The target is a PTS EIIB type-3 domain-containing protein from Faecalibaculum.

Target sequence: MRRQTAGFDREQSRRNAGCIHKDLAALHLDNVCISRKPGQEGMDICTDRYKAMISFHDDIIELYIEERLTGALVYYLHFETYDYEESMNNLRSFFDVLLERKPVPGTECTAAEGMRILICCTSGITSSMYAQILQEKLEPAGVQVDARSYMMLEPADDQYDLILLAPQIRYALPDLQAQYGSDKVHMISAMDFATGSWSGLPLVS

Starting nanobody, numbered sequentially along the chain: QLQLVESGGGLVQAGGSMRLSCAASRNIRALGMGWHRQAPGKQRELVAKIIGGTTDYADSVKGRFTISRDNTKNTVYLQMNSLKVEDTAVYYCAAFSRATNRWYWGQGTQVTVSS

Predicted starting complex, target first:
Amino acid sequence: MRRQTAGFDREQSRRNAGCIHKDLAALHLDNVCISRKPGQEGMDICTDRYKAMISFHDDIIELYIEERLTGALVYYLHFETYDYEESMNNLRSFFDVLLERKPVPGTECTAAEGMRILICCTSGITSSMYAQILQEKLEPAGVQVDARSYMMLEPADDQYDLILLAPQIRYALPDLQAQYGSDKVHMISAMDFATGSWSGLPLVS
Amino acid sequence: QLQLVESGGGLVQAGGSMRLSCAASRNIRALGMGWHRQAPGKQRELVAKIIGGTTDYADSVKGRFTISRDNTKNTVYLQMNSLKVEDTAVYYCAAFSRATNRWYWGQGTQVTVSS
């Protein structure tokens, strides 16, 4: 399977990041404290319950939310802005949590004994973070969770019971479903990925 | 199950430098990592934290302390420069696990800054 080079236009990605930064700079929210840092590095956002940060690094956006009383990290997402609509969907999920428009998804799981799960992304960093959370929670059930770049998939990976795609590689979904089966290959939602949850995956229902 | 072990504390003169290390028993990539300190008679306070590519510092240490990590060694560092007597405290490595939704703490290491 050839990597789709046409889907990674760095110049378009930077333009998208610029547009998003401009929109966020003009953002006004009632009953929310926003602090903007000089030099367009991003912003800090505080609510009664949460402290959050939006950071820009070239065409990369980093989002995190922590609970103020405990310091608990409840949301983390890191993505390139090559796809504007997906970027806005990611920001929507961030604000849904931050503004308490949606609850943080639960993490209870019915044990799937001996299941083998592969988490795929374009890079190892963010998928490794999600895979480690899932592995630690599912370890008592003997579930194996591995992480791999989708560009490094091999025919032998058909042996996994589930292949779960990070939101950053949604564009790979049709090809991977055609290759490994639509019952095996699923998208992780931005909400589940960012909160370390799996409420929309075939692990809980 | 996560274990954190601090090292590098001791006695240092004001104006000096010291580097603390915190070795973790598991991969730290998915952890929010930080350093806290507790001075005699005071409550434990956050000093520095690192989450993903983002660091944050208490105002009292900004510009003097630097947190970093080495994911290949599962180790977090605190570089402390321009130390002051008021930096004297027990320094604790702390990690928040999103997998268990729990804080894990090291045993602490004493840092004493003499005038």
């Amino acid at each position: 399977m050839r990597r789709q080079t046409a889907g990674f236009d760095r110049e378009q990605s930077r333009r998208n990041a610029g547009c998003i930064h401009k929109d966020l700079a003009a953002l006004h929210l009632d009953n929310v404290c926003i602090s903007r840092k000089p030099g367009q590095e991003g912003m800090d956002i505080c609510t009664d319950r949460y402290k959050a940060m939006i950071s820009f690094h070239d065409d990369i956006i980093e989002l995190y939310i922590e609970e103020r009383l405990t310091g608990a990290l409840v949301y983390y997402l890191h993505f390139e802005t090559y796809d504007y609509e997906e970027s806005m969907n990611n920001l929507r999920s961030f604000f849904d949590v931050l503004l308490e428009r949606k609850p943080v998804p639960g993490t209870e799981c019915t044990a799937a004994e001996g299941m083998r799960i592969l988490i795929c992304c374009t890079s190892g960093i963010t998928s490794s973070m999600y895979a480690q959370i899932l592995q630690e929670k599912l370890e008592p059930a003997g579930v194996q969770v591995d992480a791999r770049s989708y560009m490094m998939l091999e025919p032998a990976d058909d042996q996994y019971d589930l292949i779960l795609l990070a939101p950053q590689i949604r564009y790979a979904l049709p090809d991977l479903q055609a290759q490994y089966g639509s019952d095996k290959v699923h998208m992780i939602s931005a909400m589940d990925f960012a909160t370390g949850s799996w409420s929309g995956l075939p692990l809980v229902s | 199950q996560l274990q954190l072990v601090e090292s590098g504390g001791g006695l240092v003169q004001a104006g000096g430098s010291m580097r603390l290390s915190c070795a973790a028993s598991r991969n730290i990539r998915a952890l929010g990592m930080g350093w806290h300190r507790q001075a005699p008679g005071k409550q434990r306070e956050l000093v520095a934290k690192i989450i993903g590519g983002t660091t944050d510092y208490a105002d009292s240490v900004k510009g003097r302390f630097t947190i970093s990590r080495d994911n290949t060694k599962n180790t977090v560092y605190l570089q402390m420069n321009s130390l002051k007597v008021e930096d004297t405290a027990v320094y604790y490595c702390a990690a928040f696990s999103r997998a268990t939704n729990r804080w894990y703490w090291g045993q602490g290491t004493q840092v004493t800054v003499s005038s």

All structures and binding effects described here are computed predictions, not measurements.

The first variant is F96Y in CDR3, and computed binding is essentially unchanged. The binder's Phe96 rests against the target's Ala72 and Leu73, while tyrosine keeps only the Ala72 contact. Elsewhere, binder Thr54 gains a backbone hydrogen bond with target Glu62. The added hydroxyl seems to bring no net benefit, and the starting design stays.

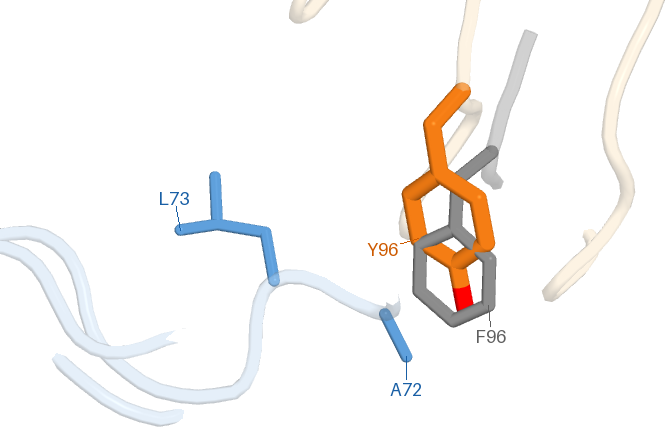
F96Y beside target Ala72 and Leu73, with the old side chain in gray, the new one in orange and target residues in blue. In every panel, a dashed line is a polar contact in that particular model; some don't hold up in repeat predictions, and the text doesn't count them.

R98M, also in CDR3, comes out behind in the prediction. The binder's Arg98 lies against target Leu73 and Ile133 and hydrogen-bonds to the backbone of Ala194 and Thr195. Methionine is long and flexible but cannot donate those bonds. That may explain the loss, though the variant has no reliable modelled pose to inspect.

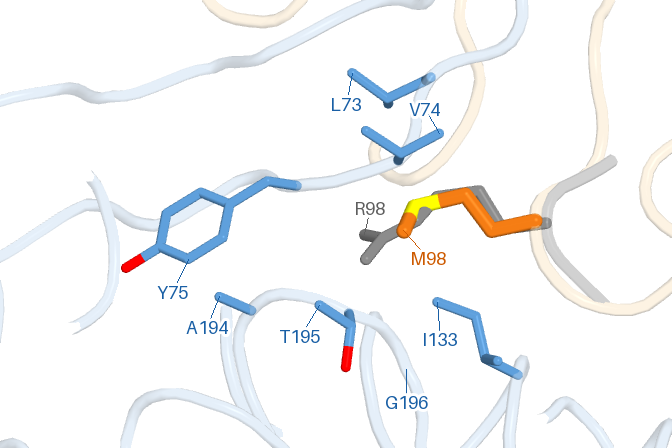
R98M among target residues including Leu73, Ile133, Ala194 and Thr195.

With R98Y, computed binding falls far below that of the starting design. Again the complex cannot be modelled with confidence. A rigid ring is probably a poor substitute for arginine, which combines a flexible stem with a tip that donates hydrogen bonds.

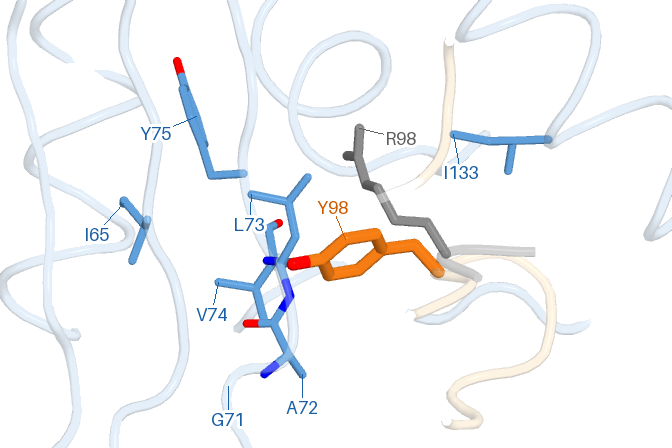
R98Y laid onto the earlier design's pose, near target Leu73, Val74, Tyr75 and Ile133.

G52R in CDR2 is strongly disfavored by the calculation. The binder's Gly52 only grazes target Glu62 and Tyr76, and the arginine version has no dependable pose. There may be too little room for a large side chain, or the loop may need glycine's backbone freedom.

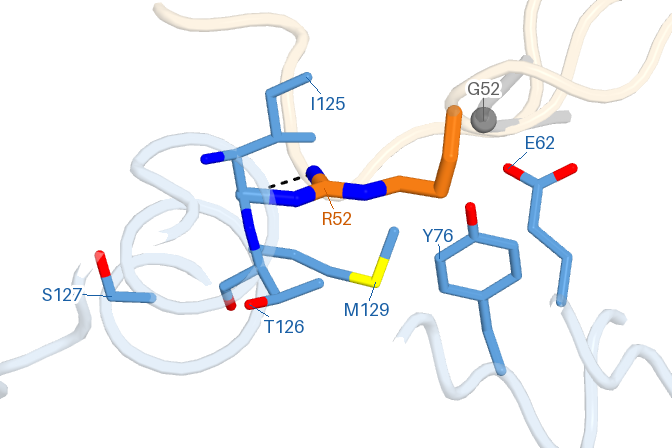
G52R with target Glu62, Tyr76, Ile125 and Met129 nearby.

A99S in CDR3 lands far behind the starting design in the prediction. The methyl group of binder Ala99 nestles against Ile133 and Glu136 on a target helix. Burying a hydroxyl there without a good partner could be costly, but the variant's placement is too uncertain to confirm this.

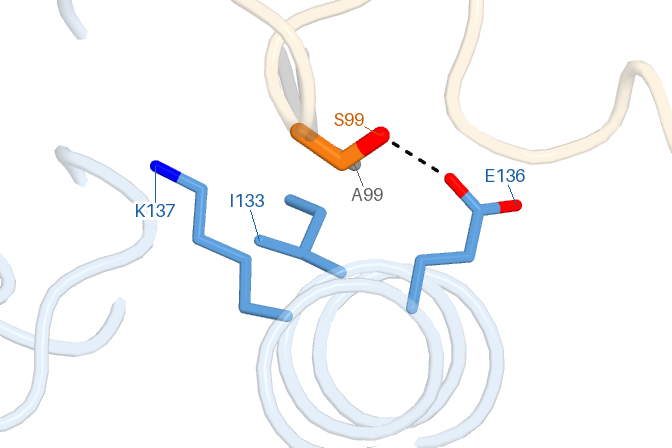
A99S next to target Ile133, Glu136 and Lys137.

Computed binding goes up with R29I in CDR1. Arginine touches target Ser128, whereas isoleucine touches both Ser128 and Gln132. A compact hydrophobic side chain plausibly fits this helical surface better, even though binder Arg98 loses its hydrogen bond to the backbone of target Thr195. This becomes the best design so far, and R29I is carried forward.

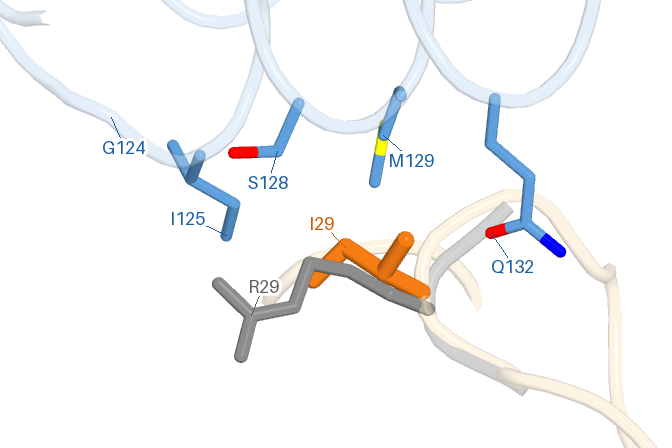
R29I alongside target Ile125, Ser128, Met129 and Gln132.

On that background, F96W is disfavored by the calculation. Tryptophan sits against the same target residues as phenylalanine, Ala72 and Leu73, so the contacts do not explain the drop. The larger ring may simply fit less comfortably against this loop.

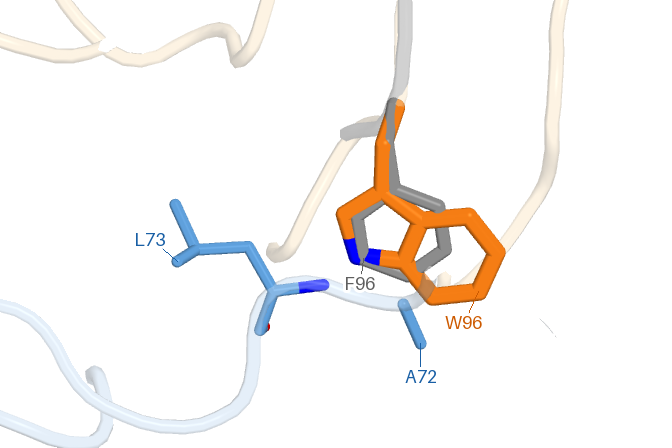
F96W against target Ala72 and Leu73.

L31Y in CDR1 comes out ahead in the prediction. Leucine has no consistent contact with the target, while tyrosine leans on target Glu136 and hydrogen-bonds to it. A carboxylate is a good partner for a phenolic hydroxyl, and the gain apparently outweighs two losses at target Gln132: packing by binder Asn27 and a backbone hydrogen bond from binder Ala30. The best design so far is now R29I/L31Y.

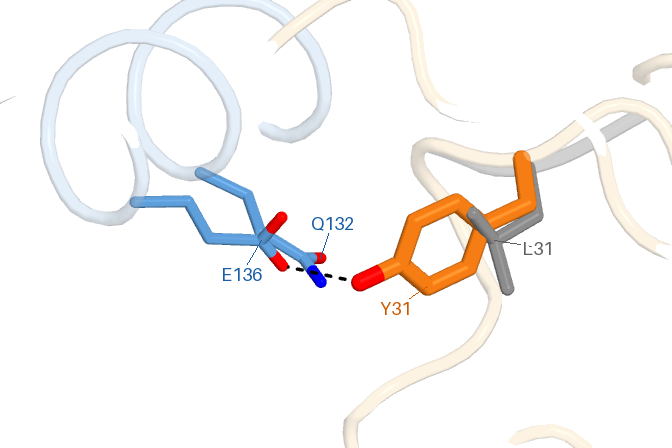
L31Y with target Gln132 and Glu136.

R26P in CDR1 sends computed binding sharply down. The binder's Arg26 lies against target Glu136 and forms salt bridges with Glu136 and Glu139, while proline makes no lasting contact. Its neighbors change too: binder Tyr31 switches its hydrogen bond from target Glu136 to Gln132, and binder Asn27 loses its backbone bond to that glutamine. Both the missing charge and a reshaped loop may contribute.

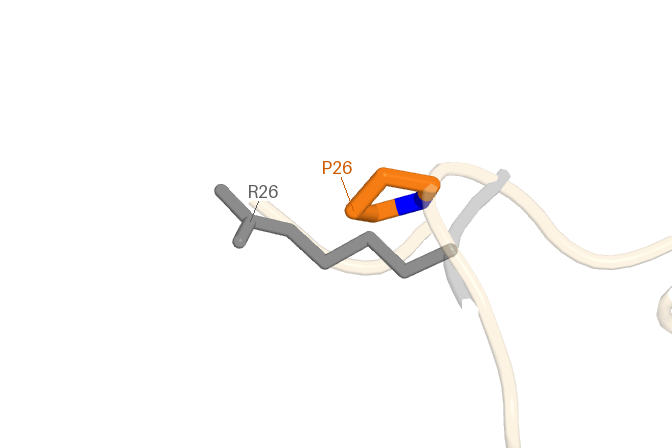
R26P with the old binder laid onto the new pose and no target residue close enough to be drawn.

The calculation heavily disfavors A30L, also in CDR1. The binder's Ala30 sits against target Gln132, and no trustworthy pose emerges with leucine. A likely reading is that alanine already fills the space beside the target helix, leaving no room for a branched side chain.

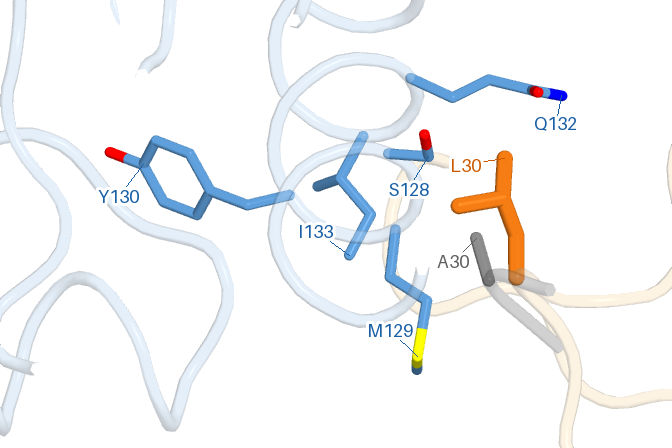
A30L near target Ser128, Met129, Gln132 and Ile133.

F96T comes out far behind the best design so far in the prediction. Where phenylalanine presses on target Ala72 and Leu73, threonine only brushes Gly71, Ala72 and Leu73. The binder's Arg98 picks up contacts with target Val74 and Tyr75, and binder Ala30 regains its backbone bond to target Gln132, but these do not appear to make up for the ring.

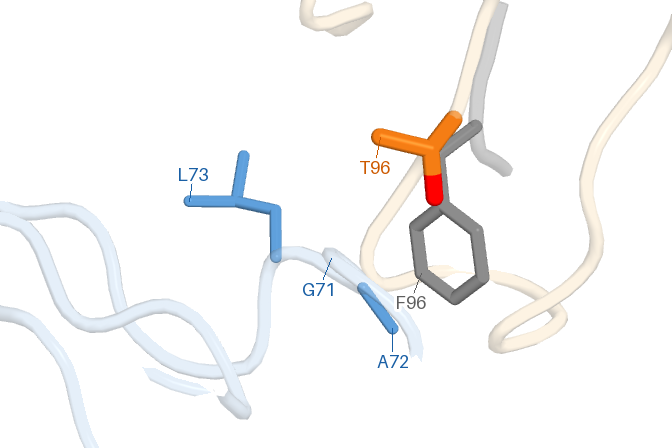
F96T beside target Gly71, Ala72 and Leu73.

Computed binding drops steeply with R98L. Leucine keeps the contact with target Leu73 and trades Ile133 for Met129, but the hydrogen bond to the target's Ala194 backbone is gone. The salt bridge from binder Arg26 to target Glu139 also disappears. Together with the methionine and tyrosine results, this suggests that hydrophobic bulk cannot replace arginine's charged tip.

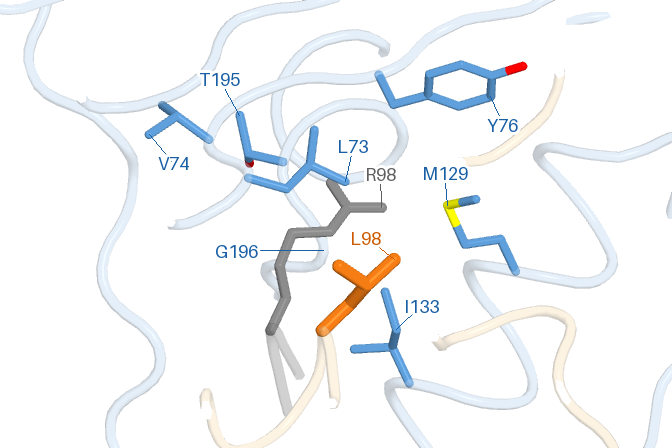
R98L among target residues including Leu73, Met129, Ile133 and Thr195.

Y31F is disfavored by a wide margin in the calculation. This mutation removes only the hydroxyl, yet both the hydrogen bond and the packing with target Glu136 go, leaving the ring faintly touching target Gln132. The binder's Arg26 also loses its salt bridge to target Glu139. The benefit of tyrosine therefore seems to depend on its hydroxyl, which neither leucine nor phenylalanine has.

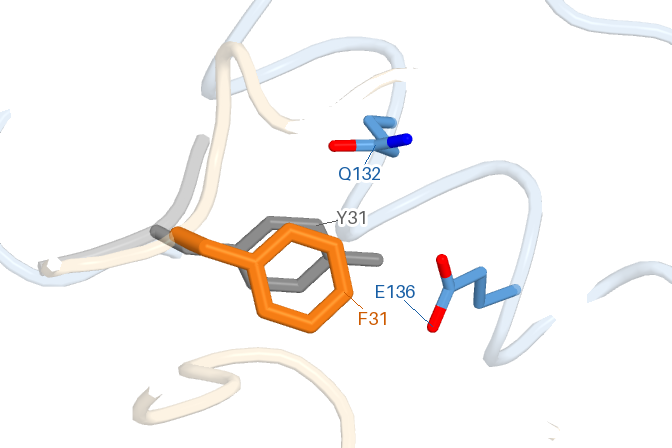
Y31F near target Gln132 and Glu136.

G32K in CDR1 is favored by the calculation. Glycine hardly reaches target Leu73. Lysine runs along it, forms a salt bridge with target Glu66 and hydrogen-bonds to the backbone of target Gly71, so the site appears to suit both its hydrocarbon stem and its charged end. Meanwhile, binder Ile51 gains contact with target Glu66, and binder Asp56 loses its salt bridge to target Lys51. The mutation is kept, making R29I/L31Y/G32K the best design so far.

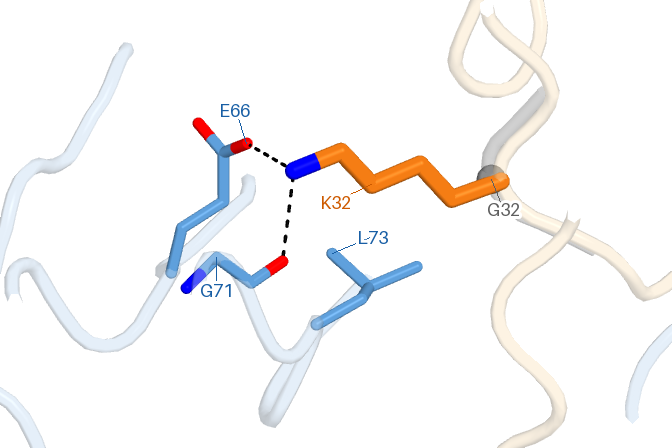
G32K with target Glu66, Gly71 and Leu73.

T54E in CDR2 comes out about level in the prediction. Both side chains lie against target Met53 and Tyr64. Glutamate adds hydrogen bonds to target Ser55 and His57, but it gives up threonine's bond to target Glu62 and puts a negative charge beside that carboxylate. The effects may cancel, and the binder keeps Thr54.

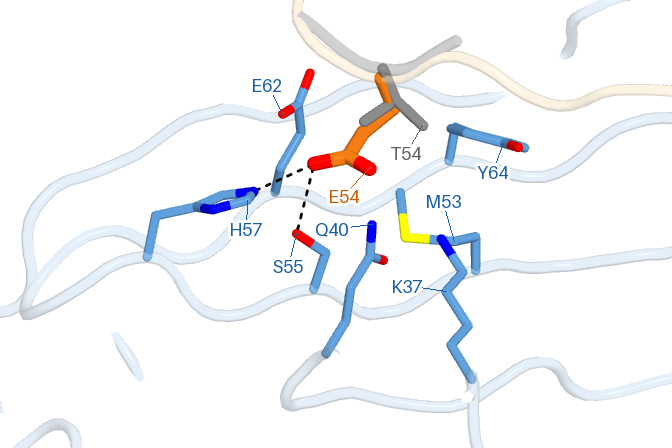
T54E among target Met53, Ser55, His57, Glu62 and Tyr64.

With F96S, computed binding goes down a long way. Serine only skims target Gly71 and Ala72, in place of the ring's packing against Ala72 and Leu73, and binder Lys32 loses its own contact with that leucine. As with threonine, a small polar side chain seems unable to cover this patch.

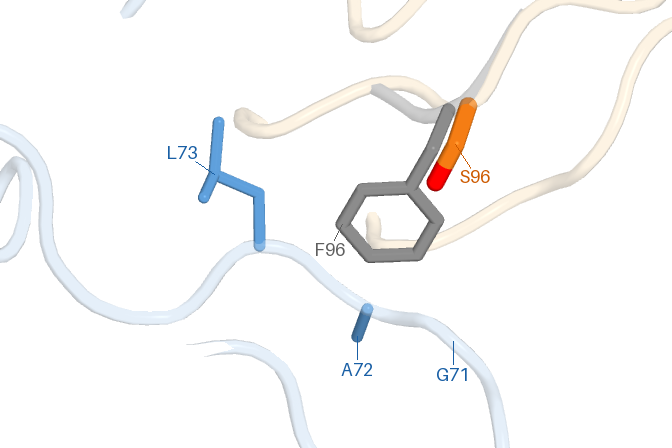
F96S next to target Gly71, Ala72 and Leu73.

I29L leaves computed binding about where it is. In the best design so far, Ile29 touches target Ser128, and leucine keeps that contact while also reaching target Ile125. The extra contact brings no clear advantage, suggesting that either aliphatic side chain serves here. Isoleucine stays.

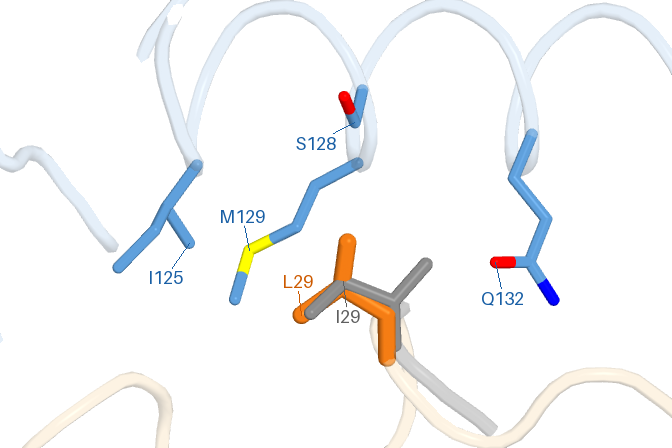
I29L alongside target Ile125, Ser128, Met129 and Gln132.

The best design overall is R29I/L31Y/G32K, which comes out far ahead of the start in the prediction and has a confidently modelled interface.

Final sequence: QLQLVESGGGLVQAGGSMRLSCAASRNIIAYKMGWHRQAPGKQRELVAKIIGGTTDYADSVKGRFTISRDNTKNTVYLQMNSLKVEDTAVYYCAAFSRATNRWYWGQGTQVTVSS

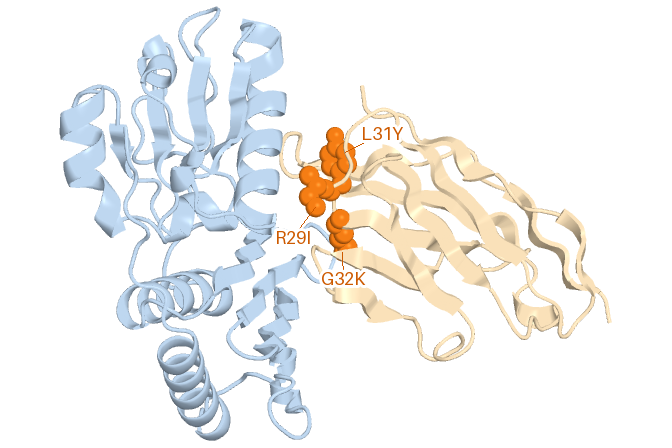
The whole final complex, with the target in pale blue, the binder in pale orange and the side chains of R29I/L31Y/G32K as orange spheres.

For this target, the predictions favor a binder that engages both the helical surface from Ser128 to Glu139 and the strand and loop region from Glu62 to Leu73. Along the helix, they prefer an aliphatic isoleucine or leucine at binder position 29 and small alanines at 30 and 99. The acidic end of that surface is matched by binder Arg26, which pairs with target Glu136 and Glu139, and by binder Tyr31, whose hydroxyl bonds to target Glu136.

Around the target's Leu73, the calculation favors phenylalanine at binder position 96, with tyrosine about as good, and two long basic side chains. Binder Lys32 and Arg98 both rest against that leucine while reaching polar partners on the target: Glu66 and the Gly71 backbone for the lysine, and the Ala194 backbone for the arginine. Binder position 54 accepts threonine or glutamate. The binder's Asn27, Lys49, Ile51, Gly53 and Trp103 also make modelled contacts, but these variants do not test their preferences.

The changes to avoid in the binder, according to the predictions, are bulky replacements for Ala30 or Gly52, serine at 99, proline at 26, and either tryptophan or a small polar residue at 96. Computed binding also suffers when Tyr31 or Arg98 loses its hydrogen-bonding tip, even if the replacement offers plenty of hydrophobic surface.